# Editing a minibinder against a DUF1902 domain-containing protein

The target is a DUF1902 domain-containing protein from Bacteria candidate phyla.

Target sequence: MVKKDTKIILALRKKFPGRISVLVRKTQNGYMAEIIGPEICRGGFTQASSFSELIAQVNDCVQTILEIPEQYSSSMPQYMPPLSLAQELNEFPRLEFKGSVQFSINKEYACV

Starting binder sequence: SNKILIIGFKISKKGLRVVRAEASNGEKLNIDIKERRSGNTARWRITVTDEDGRKFYIRLVAKFDEDEDPDAEEESVFEINA

In silico complex, binder last:
């Protein structure tokens, strides 16, 4: 990675808020999510059959909203929900769930 | 704005079709759909644009078994508070 690309990546990573609020609903056939905050990330919606796919789709939405060039997509931070949420949803299958979940990123980029 | 958008889809091995595209204030919506397929997985990136030019992004993924009925459909509905 050349120094010019490193500067671009670091500038792009600064666009990401440290936390986003995601309304998550577990359905009979999977999951739905809506990014509800902060405002700069609002307006992304996803549906997936698994929770891991939902997380991937939420991150795709954020990158789209923040206008991240596709070539730098893999160098961007990834939002993750609390581990306890994934454990709770697995423990209670068929439980209807709808709640606001804080997704967070690791602000430290361990590259370079 | 204080409007509600309802976007409904039918999903099958044949693809994605829009079955609802409604705004509470009666405005017309533009819906752009881009599909990507890899093996038995289909992914759709949907952009909904209102008359004010605001954009809302929907992402769908479906995985189909090889022997799945190509006419079997599932419905997905999104309510957007615009």
């Amino acid at each position: 990675m050349v120094k010019k690309d490193t500067k671009i990546i670091l500038a792009l990573r600064k666009k990401f808020p440290g936390r986003i609020s995601v309304l998550v609903r577990k359905t009979q056939n999977g999951y739905m999510a809506e990014i509800i905050g902060p405002e700069i990330c609002r307006g992304g919606f996803t549906q997936a059959s698994s929770f891991s796919e939902l997380i991937a789709q939420v991150n795709d939405c954020v990158q789209t909203i923040l206008e991240i060039p596709e070539q730098y997509s893999s160098s961007m931070p990834q939002y993750m929900p609390p581990l306890s949420l994934a454990q709770e949803l697995n423990e209670f299958p068929r439980l209807e769930f709808k709640g606001s979940v804080q997704f967070s990123i690791n602000k430290e980029y361990a590259c370079v | 704005s204080n409007k509600i958008l309802i976007i409904g889809f039918k999903i099958s091995k044949k693809g994605l079709r829009v079955v609802r595209a409604e705004a509470s204030n009666g405005e017309k919506l533009n819906i752009d759909i881009k599909e990507r397929r890899s093996g038995n997985t289909a992914r759709w990136r949907i952009t909904v644009t209102d008359e004010d030019g605001r954009k809302f992004y929907i992402r769908l993924v479906a995985k189909f078994d090889e022997d799945e009925d190509p006419d079997a459909e599932e419905e997905s509905v999104f309510e957007i508070n615009a």

All structures and binding changes here are computed predictions, not laboratory measurements.

## Trial 1: T49V

Binder T49, on strand 4, has no steady contact with the target. After T49V, is the binder predicted to bind more or less avidly?

Apparently neither; binding looks unchanged. Valine makes no steady contact either, so swapping a hydroxyl for a methyl probably goes unnoticed by the target. The starting binder remains the working design.

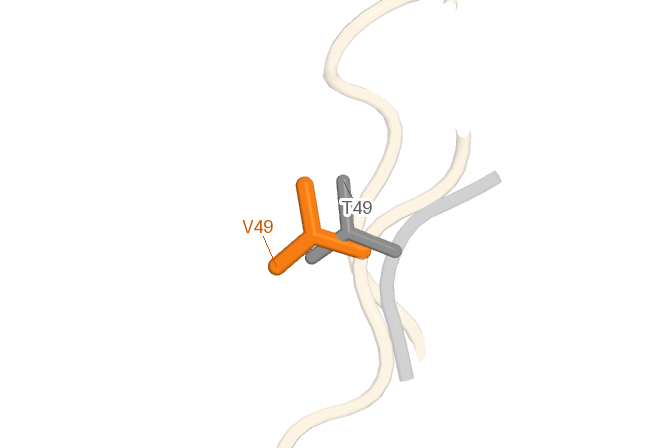
T49V on the binder, with the old side chain gray and the new one orange; target residues, blue in these close-ups, are too distant to be drawn. These views use one predicted model apiece and draw its polar contacts as dashes; the text follows the consensus of the predictions, so the two can differ.

## Trial 2: L60Y and V61I

On binder strand 5, L60 rests against target Q47, and V61 against target A48 and E53. True or false: with L60Y and V61I, the binder is predicted to bind less tightly than the working design.

True, predicted binding is weaker, and both edits are dropped. The new residues keep those contacts, and I61 adds a hydrogen bond to the backbone at target Q47. However, binder S76 loses its hydrogen bond to Q47, and binder R59 its packing against target Q57. The extra bulk may displace neighbours, though neither edit can be singled out.

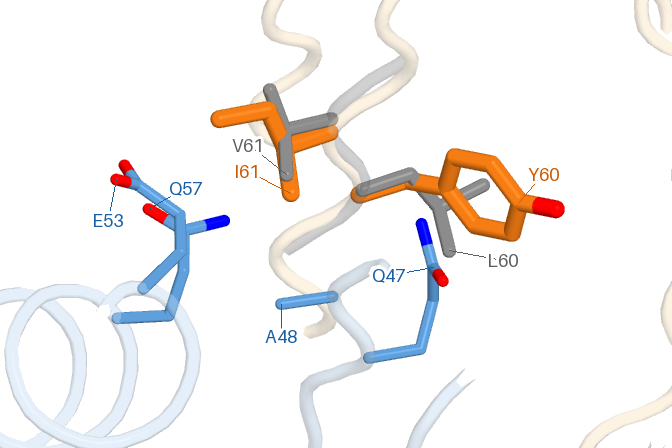
Binder edits L60Y and V61I with target Q47, A48, E53 and Q57.

## Trial 3: F56Y

Binder F56, on strand 5, only grazes target G43. What does F56Y do to predicted affinity?

It lowers it sharply, so F56 stays. The tyrosine packs against target F45, but binder V61 leaves target A48, and binder N81 loses its hydrogen bond to the backbone at target R42. Accommodating the hydroxyl may shift this particular design on the target.

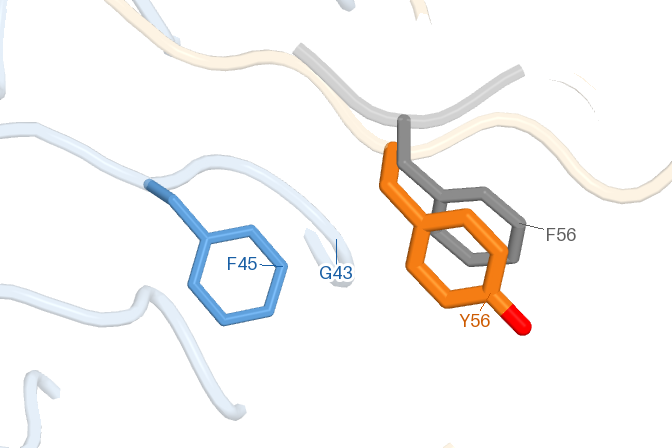
Binder edit F56Y with target G43 and F45.

## Trial 4: R54A and V61L

Binder R54, on strand 5, has no steady target contact, while V61 touches target A48 and E53. Is the interaction likely to be reinforced by R54A and V61L?

No, it is likely left as is, and neither edit is kept. A54 makes no steady contact, and L61 touches only E53. The salt bridge to target E53 passes from binder R43 to binder K63, which may amount to an even trade.

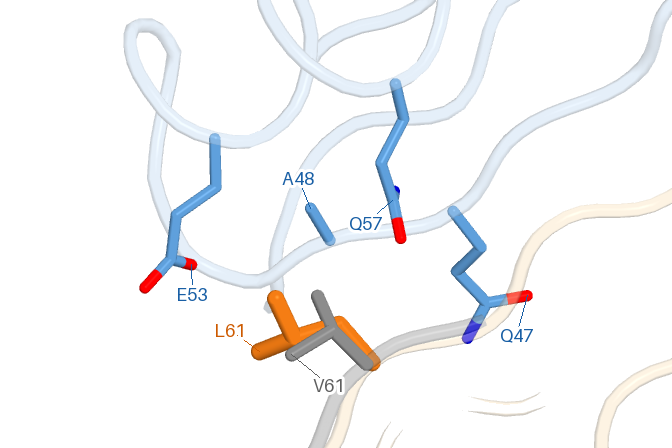
Binder edit V61L with target Q47, A48, E53 and Q57.

## Trial 5: I6T and V61K

Binder I6, on strand 1, makes no steady contact with the target, and V61 lies against target A48 and E53. After I6T and V61K, is the binder expected to bind more or less avidly?

More avidly, it seems, and both edits enter the working design. T6 stays clear of the target, while K61 forms a salt bridge with target E53. Binder R43 and R45 lose their bridges to target E53 and D60 respectively, and binder R59 loses its backbone pairing with target Q47. A positive charge beside a glutamate is a plausible source of the gain, but the two edits are not tested apart.

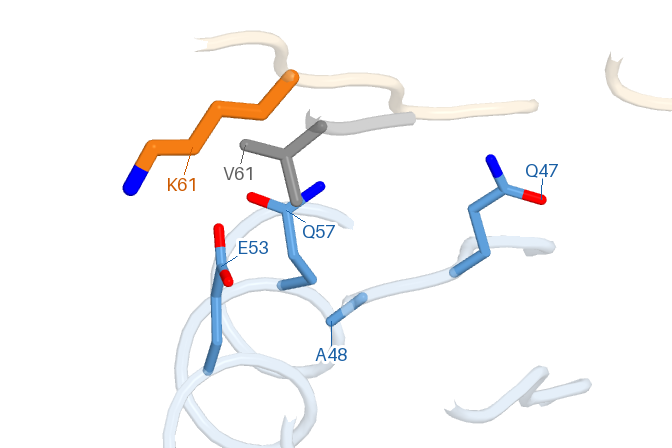
Binder edit V61K with target Q47, A48, E53 and Q57.

## Trial 6: L60R and I80V

Binder L60 packs against target Q47, and binder I80, on strand 6, against target F45. True or false: the variant with L60R and I80V is predicted to bind less tightly than the working design.

True, far less tightly in the prediction, and it is discarded. The model cannot place the binder with confidence, so no new contacts can be described. Arginine brings charge to a packing position and valine offers F45 less surface; either could be responsible.

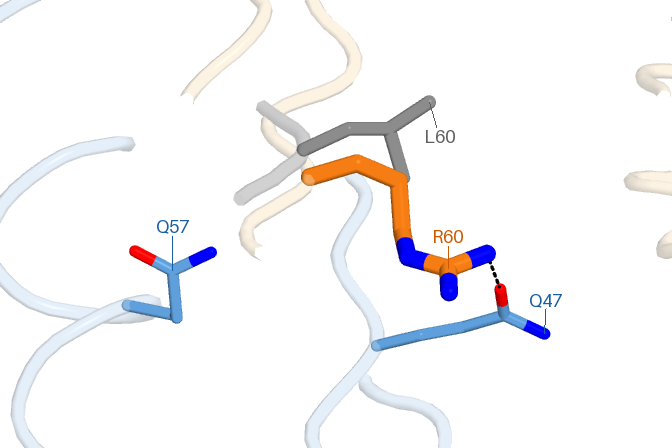
Binder edit L60R with target Q47 and Q57.

## Trial 7: Y57K

Binder Y57, on strand 5, pairs its backbone with target G43 and F45 and lays its ring against T64 and I65 of a target helix. What does Y57K do to predicted affinity?

It lowers it drastically, and Y57 is retained. No reliable bound arrangement emerges. Lysine could make the same backbone hydrogen bonds, so the likely problem is the side chain: a flexible, charged one is a poor substitute for a broad ring over a largely nonpolar patch.

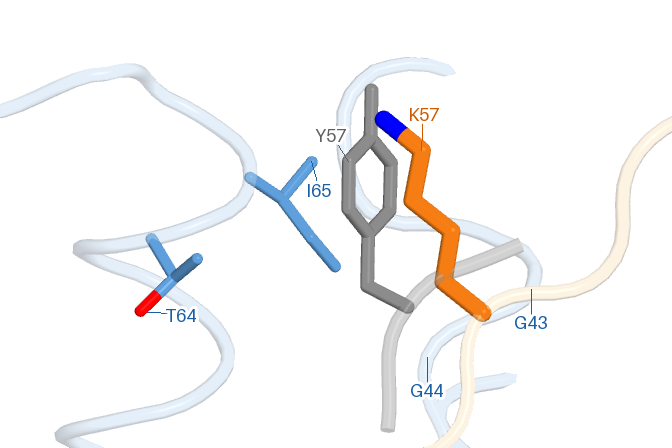
Binder edit Y57K with target G43, G44, T64 and I65.

## Trial 8: R36H and L60H

Binder R36, on strand 3, forms a salt bridge with target E70 in the working design, and L60 leans on target Q47. Is the interaction likely to be reinforced by R36H and L60H?

No, it is likely undermined badly, and both are set aside. H60 still touches Q47, but H36 has no steady partner. Histidine is shorter than arginine and mostly uncharged, which would explain the lost bridge. The more polar residue at position 60 may also contribute.

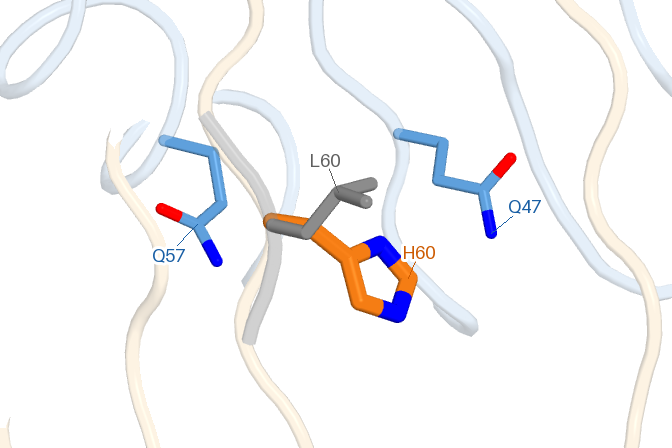
Binder edit L60H with target Q47 and Q57.

## Trial 9: R43I and F56L

Binder R43, on strand 4, now only brushes target Q57 and D60, while binder F56 packs against target F45. After R43I and F56L, is the binder predicted to bind more or less avidly?

Much less avidly, it seems, so the working design stands. I43 has no steady contact, and L56 still meets F45. Binder R59 stops packing against target C61 and T64, suggesting a looser fit along the helix, although binder R54 also moves away from the like charge of target R42. The two edits' shares cannot be separated.

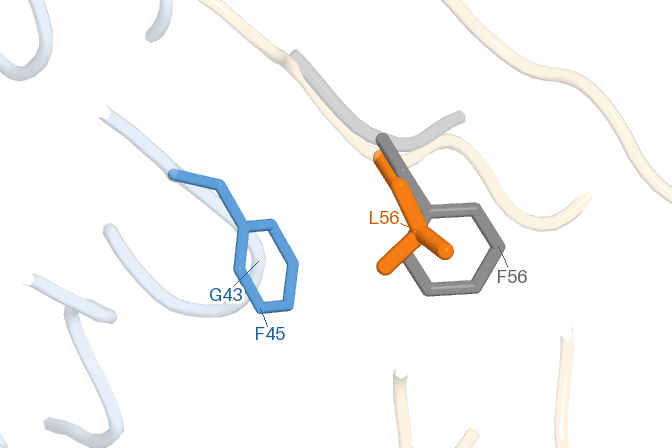
Binder edit F56L with target G43 and F45.

## Trial 10: Y57W

Binder Y57 pairs with the backbone of target G43 and F45 and covers target T64 and I65. True or false: the Y57W variant is predicted to bind less tightly than the working design.

False; it is predicted to bind more tightly, and W57 is carried forward. Tryptophan preserves the backbone pairing and the I65 contact, and packs against target G43 in place of T64. Glycine has no side chain, so it probably leaves room that the larger ring system can fill.

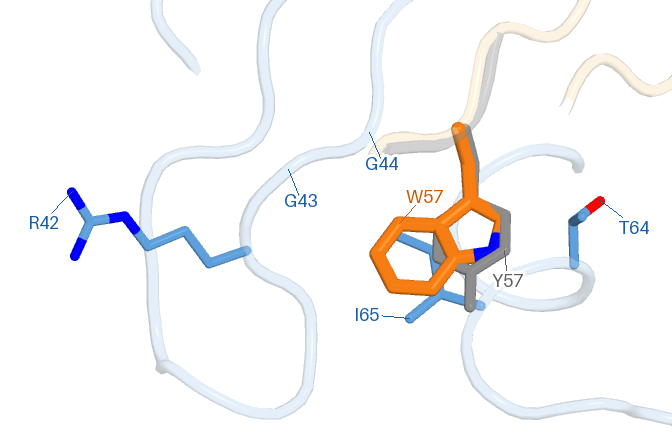
Binder edit Y57W with target R42, G43, G44, T64 and I65.

## Trial 11: R59V

Binder R59, on strand 5, makes hydrogen bonds involving the backbone with target F45, T46 and Q57. It packs against target D60, C61 and T64, with a salt bridge to D60 and a hydrogen bond to T64. What does R59V do to predicted affinity?

It raises it, and V59 joins the working design. Valine keeps the backbone bonds and the packing, while binder R45 takes over the polar contacts with D60 and T64. A compact, branched residue favors strand geometry and probably fits against the helix more easily than a long arginine.

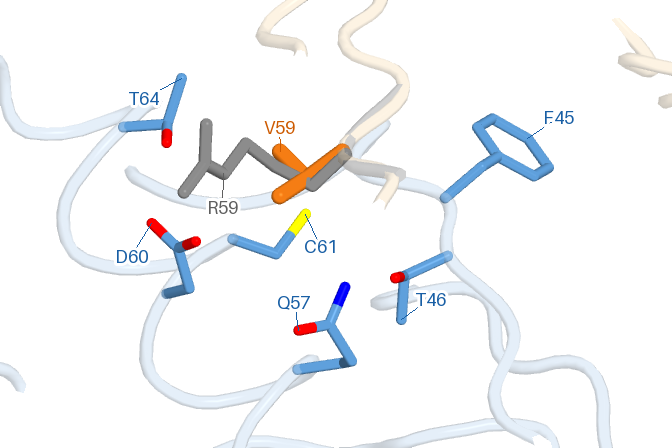
Binder edit R59V with target F45, T46, Q57, D60, C61 and T64.

## Trial 12: W57Y

Binder W57 lies against target G43 and I65 and pairs its backbone with target G43 and F45. With V59 now in place, is the interaction likely to be reinforced by W57Y?

No, it is likely undermined, so W57 stays. Tyrosine holds the backbone pairing and the I65 contact but no longer packs against G43. This agrees with trial 10 and supports the idea that the larger ring fills the site better.

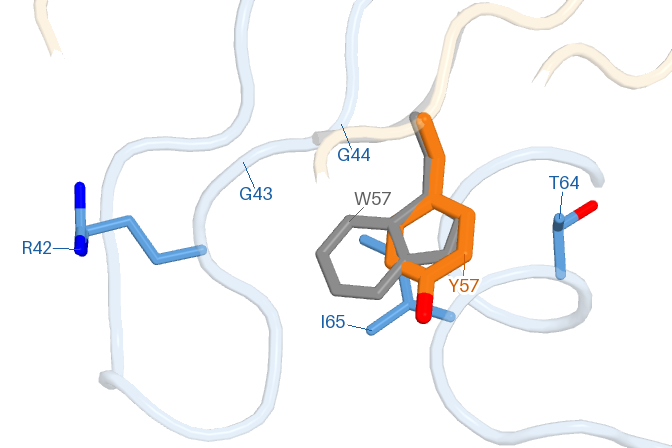
Binder edit W57Y with target R42, G43, G44, T64 and I65.

## Trial 13: R54F and L60Q

Binder R54 sits near another positive charge, target R42, and binder L60 packs against target Q47. After R54F and L60Q, is the binder expected to bind more or less avidly?

Far less avidly, it seems, and neither edit is adopted. F54 has no steady contact, and Q60 hardly reaches Q47. Binder R45 loses its polar links to target D60 and T64, while binder R43 gains a salt bridge with target E70. Poorer packing at position 60 may outweigh any relief of charge repulsion, though F54 could also be at fault.

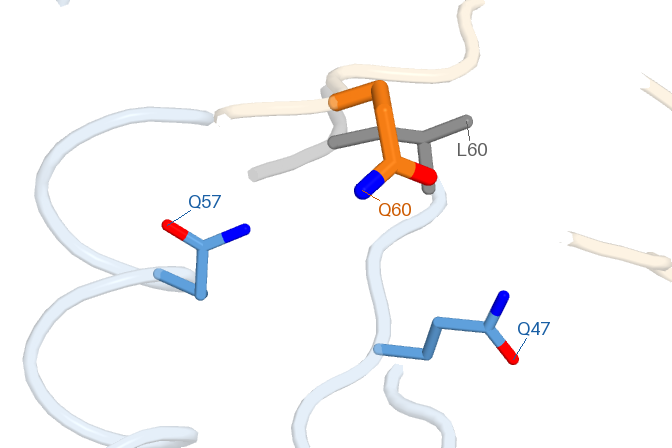
Binder edit L60Q with target Q47 and Q57.

## Trial 14: R45N

Binder R45, on strand 4, forms a salt bridge with target D60 and both packs against and hydrogen-bonds to target T64. True or false: the R45N variant is predicted to bind less tightly than the working design.

False; predicted binding is roughly equal, and the edit is not taken up. Asparagine keeps only the T64 packing, while binder K61 gains contact with target Q57. The bridge may be worth little, as often happens when water competes for the charges. That suggests the gain in trial 11 owes more to the valine itself.

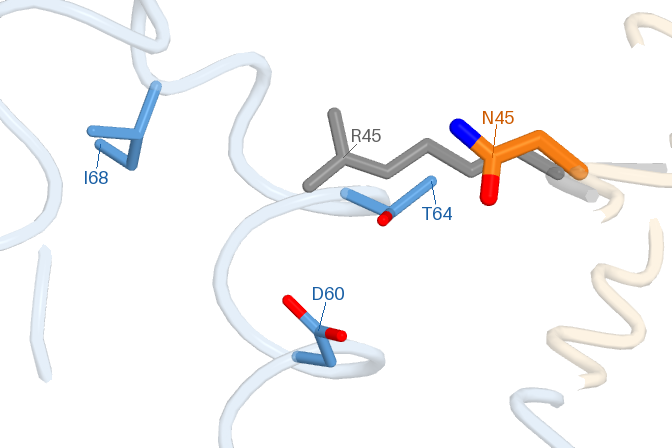
Binder edit R45N with target D60, T64 and I68.

## Trial 15: I4T

Binder I4, on strand 1, has no steady contact with the target. What does I4T do to predicted affinity?

It leaves it about the same, and I4 remains. Threonine also stays off the interface, and its similar branching probably suits the strand.

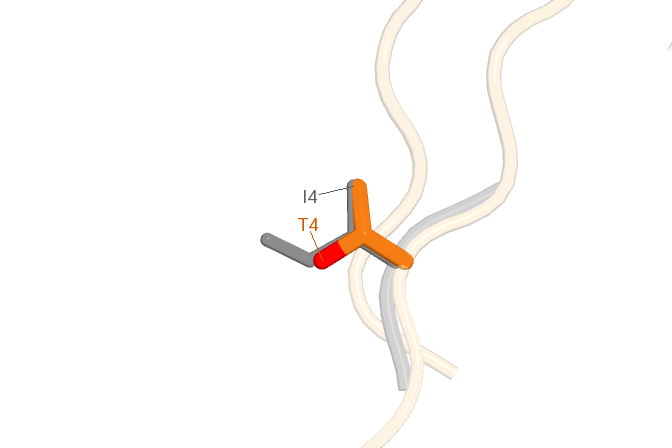
Binder edit I4T, with no target residue near enough to be drawn.

## Trial 16: F56V and I58M

On binder strand 5, F56 now skims target G43 and F45, and I58 lightly touches target F45. Is the interaction likely to be reinforced by F56V and I58M?

No, it is likely undermined severely, and both edits are dropped. V56 packs against F45, and M58 remains marginal. Binder V59 loses its backbone bond with target Q57 and its packing against target T64, though binder R43 gains a bridge to target E70. Either edit may alter how the strand sits, which could matter more than these residues' own light contacts.

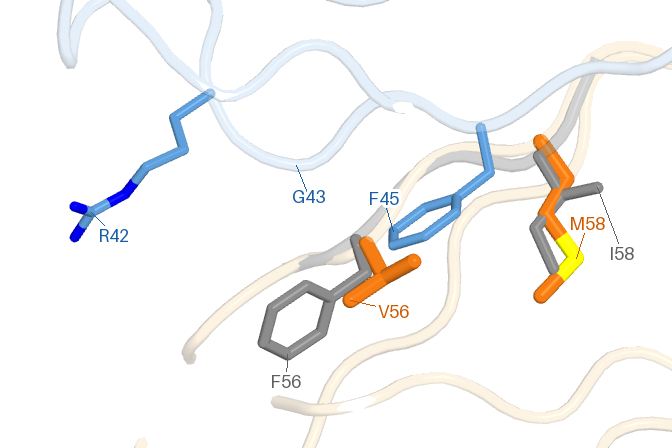
Binder edits F56V and I58M with target R42, G43 and F45.

## Trial 17: F78Q

Binder F78, on strand 6, packs against target M32, F45, T46 and Q47. After F78Q, is the binder predicted to bind more or less avidly?

Much less avidly, it seems, so F78 is kept. Glutamine reaches only F45. Its narrow, polar side chain probably cannot cover this face of the target's sheet as a flat, hydrophobic ring does.

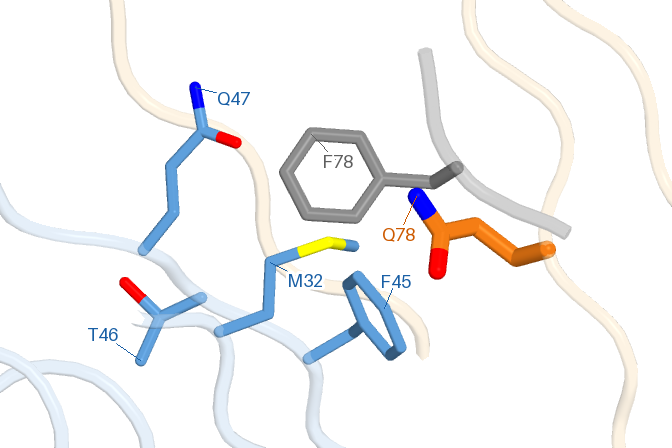
Binder edit F78Q with target M32, F45, T46 and Q47.

## Trial 18: F56Y

Binder F56 makes only glancing contact with target G43 and F45, and the working design has acquired T6, W57, V59 and K61 since trial 3. True or false: the F56Y variant is predicted to bind less tightly than the working design.

False; predicted binding is roughly equal, and F56 is left in place. This time tyrosine packs against target R42, and binder K55 gains a backbone hydrogen bond with that residue. The intervening edits apparently let the ring settle differently, so a substitution's effect can depend on its surroundings.

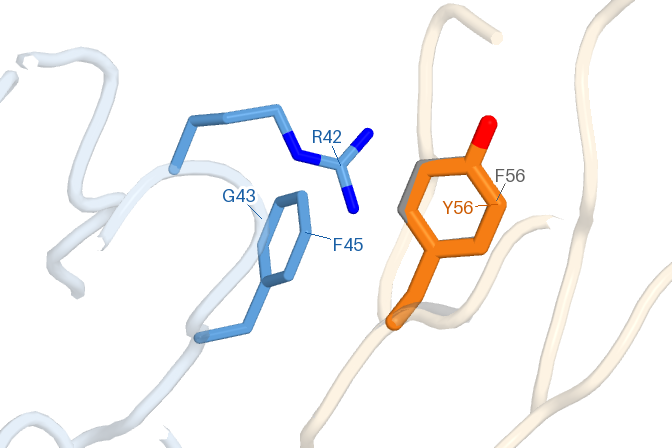
Binder edit F56Y with target R42, G43 and F45.

## Trial 19: R45I

Binder R45 bridges to target D60 and meets target T64 through packing and a hydrogen bond. What does R45I do to predicted affinity?

It leaves it essentially unchanged, and R45 stays. Isoleucine packs against T64, binder R43 takes over the polar contacts with D60 and T64, and binder W57 loses its packing against target G43. Together with R45N, this suggests that position 45 needs no charge, and that the G43 contact alone may not explain tryptophan's advantage.

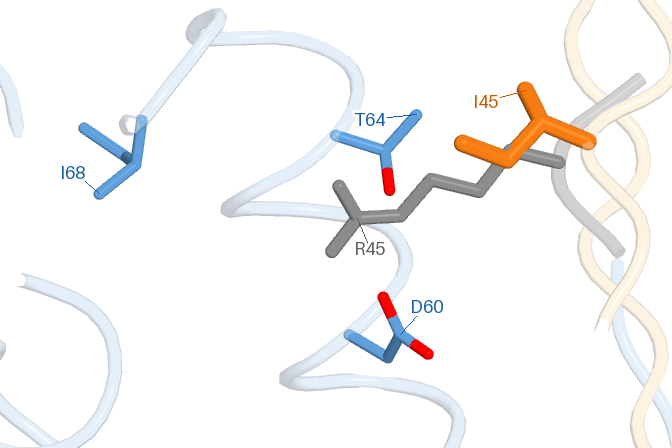
Binder edit R45I with target D60, T64 and I68.

## The resulting design

The best design is the one from trial 11, carrying I6T, Y57W, R59V and V61K. It has a confidently modelled interface and is predicted to bind far better than the starting binder.

Final binder sequence: SNKILTIGFKISKKGLRVVRAEASNGEKLNIDIKERRSGNTARWRITVTDEDGRKFWIVLKAKFDEDEDPDAEEESVFEINA

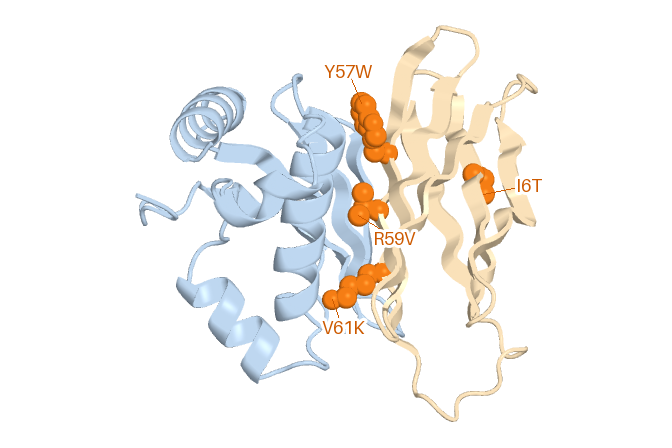
The whole final complex, with the target pale blue, the binder pale orange and the side chains that differ from the start shown as orange spheres.

## What this target wants from a binder

The predictions favor a binder strand that pairs with the target's backbone at G43 and F45 and fits closely against the neighbouring helix. On that strand, they favor a large aromatic residue at position 57, with tryptophan ahead of tyrosine, and a compact valine at 59 against target D60, C61 and T64. Lysine at 61, opposite target E53, also appears useful, though it arrives together with I6T.

On the target's sheet, they favor phenylalanine at binder position 78, covering target M32 and F45 through Q47. Binder L60 against target Q47, I80 against target F45 and R36 opposite target E70 look worth preserving. Every variant altering them loses predicted affinity, but each carries a second edit. Binder positions 4, 45 and 49 tolerate the substitutions tried.

The predictions argue against lysine at binder position 57 and glutamine at 78, where aromatic packing is lost. They also suggest caution at 56: tyrosine's effect depends on context, and smaller residues there, each paired with another edit, come with large predicted losses.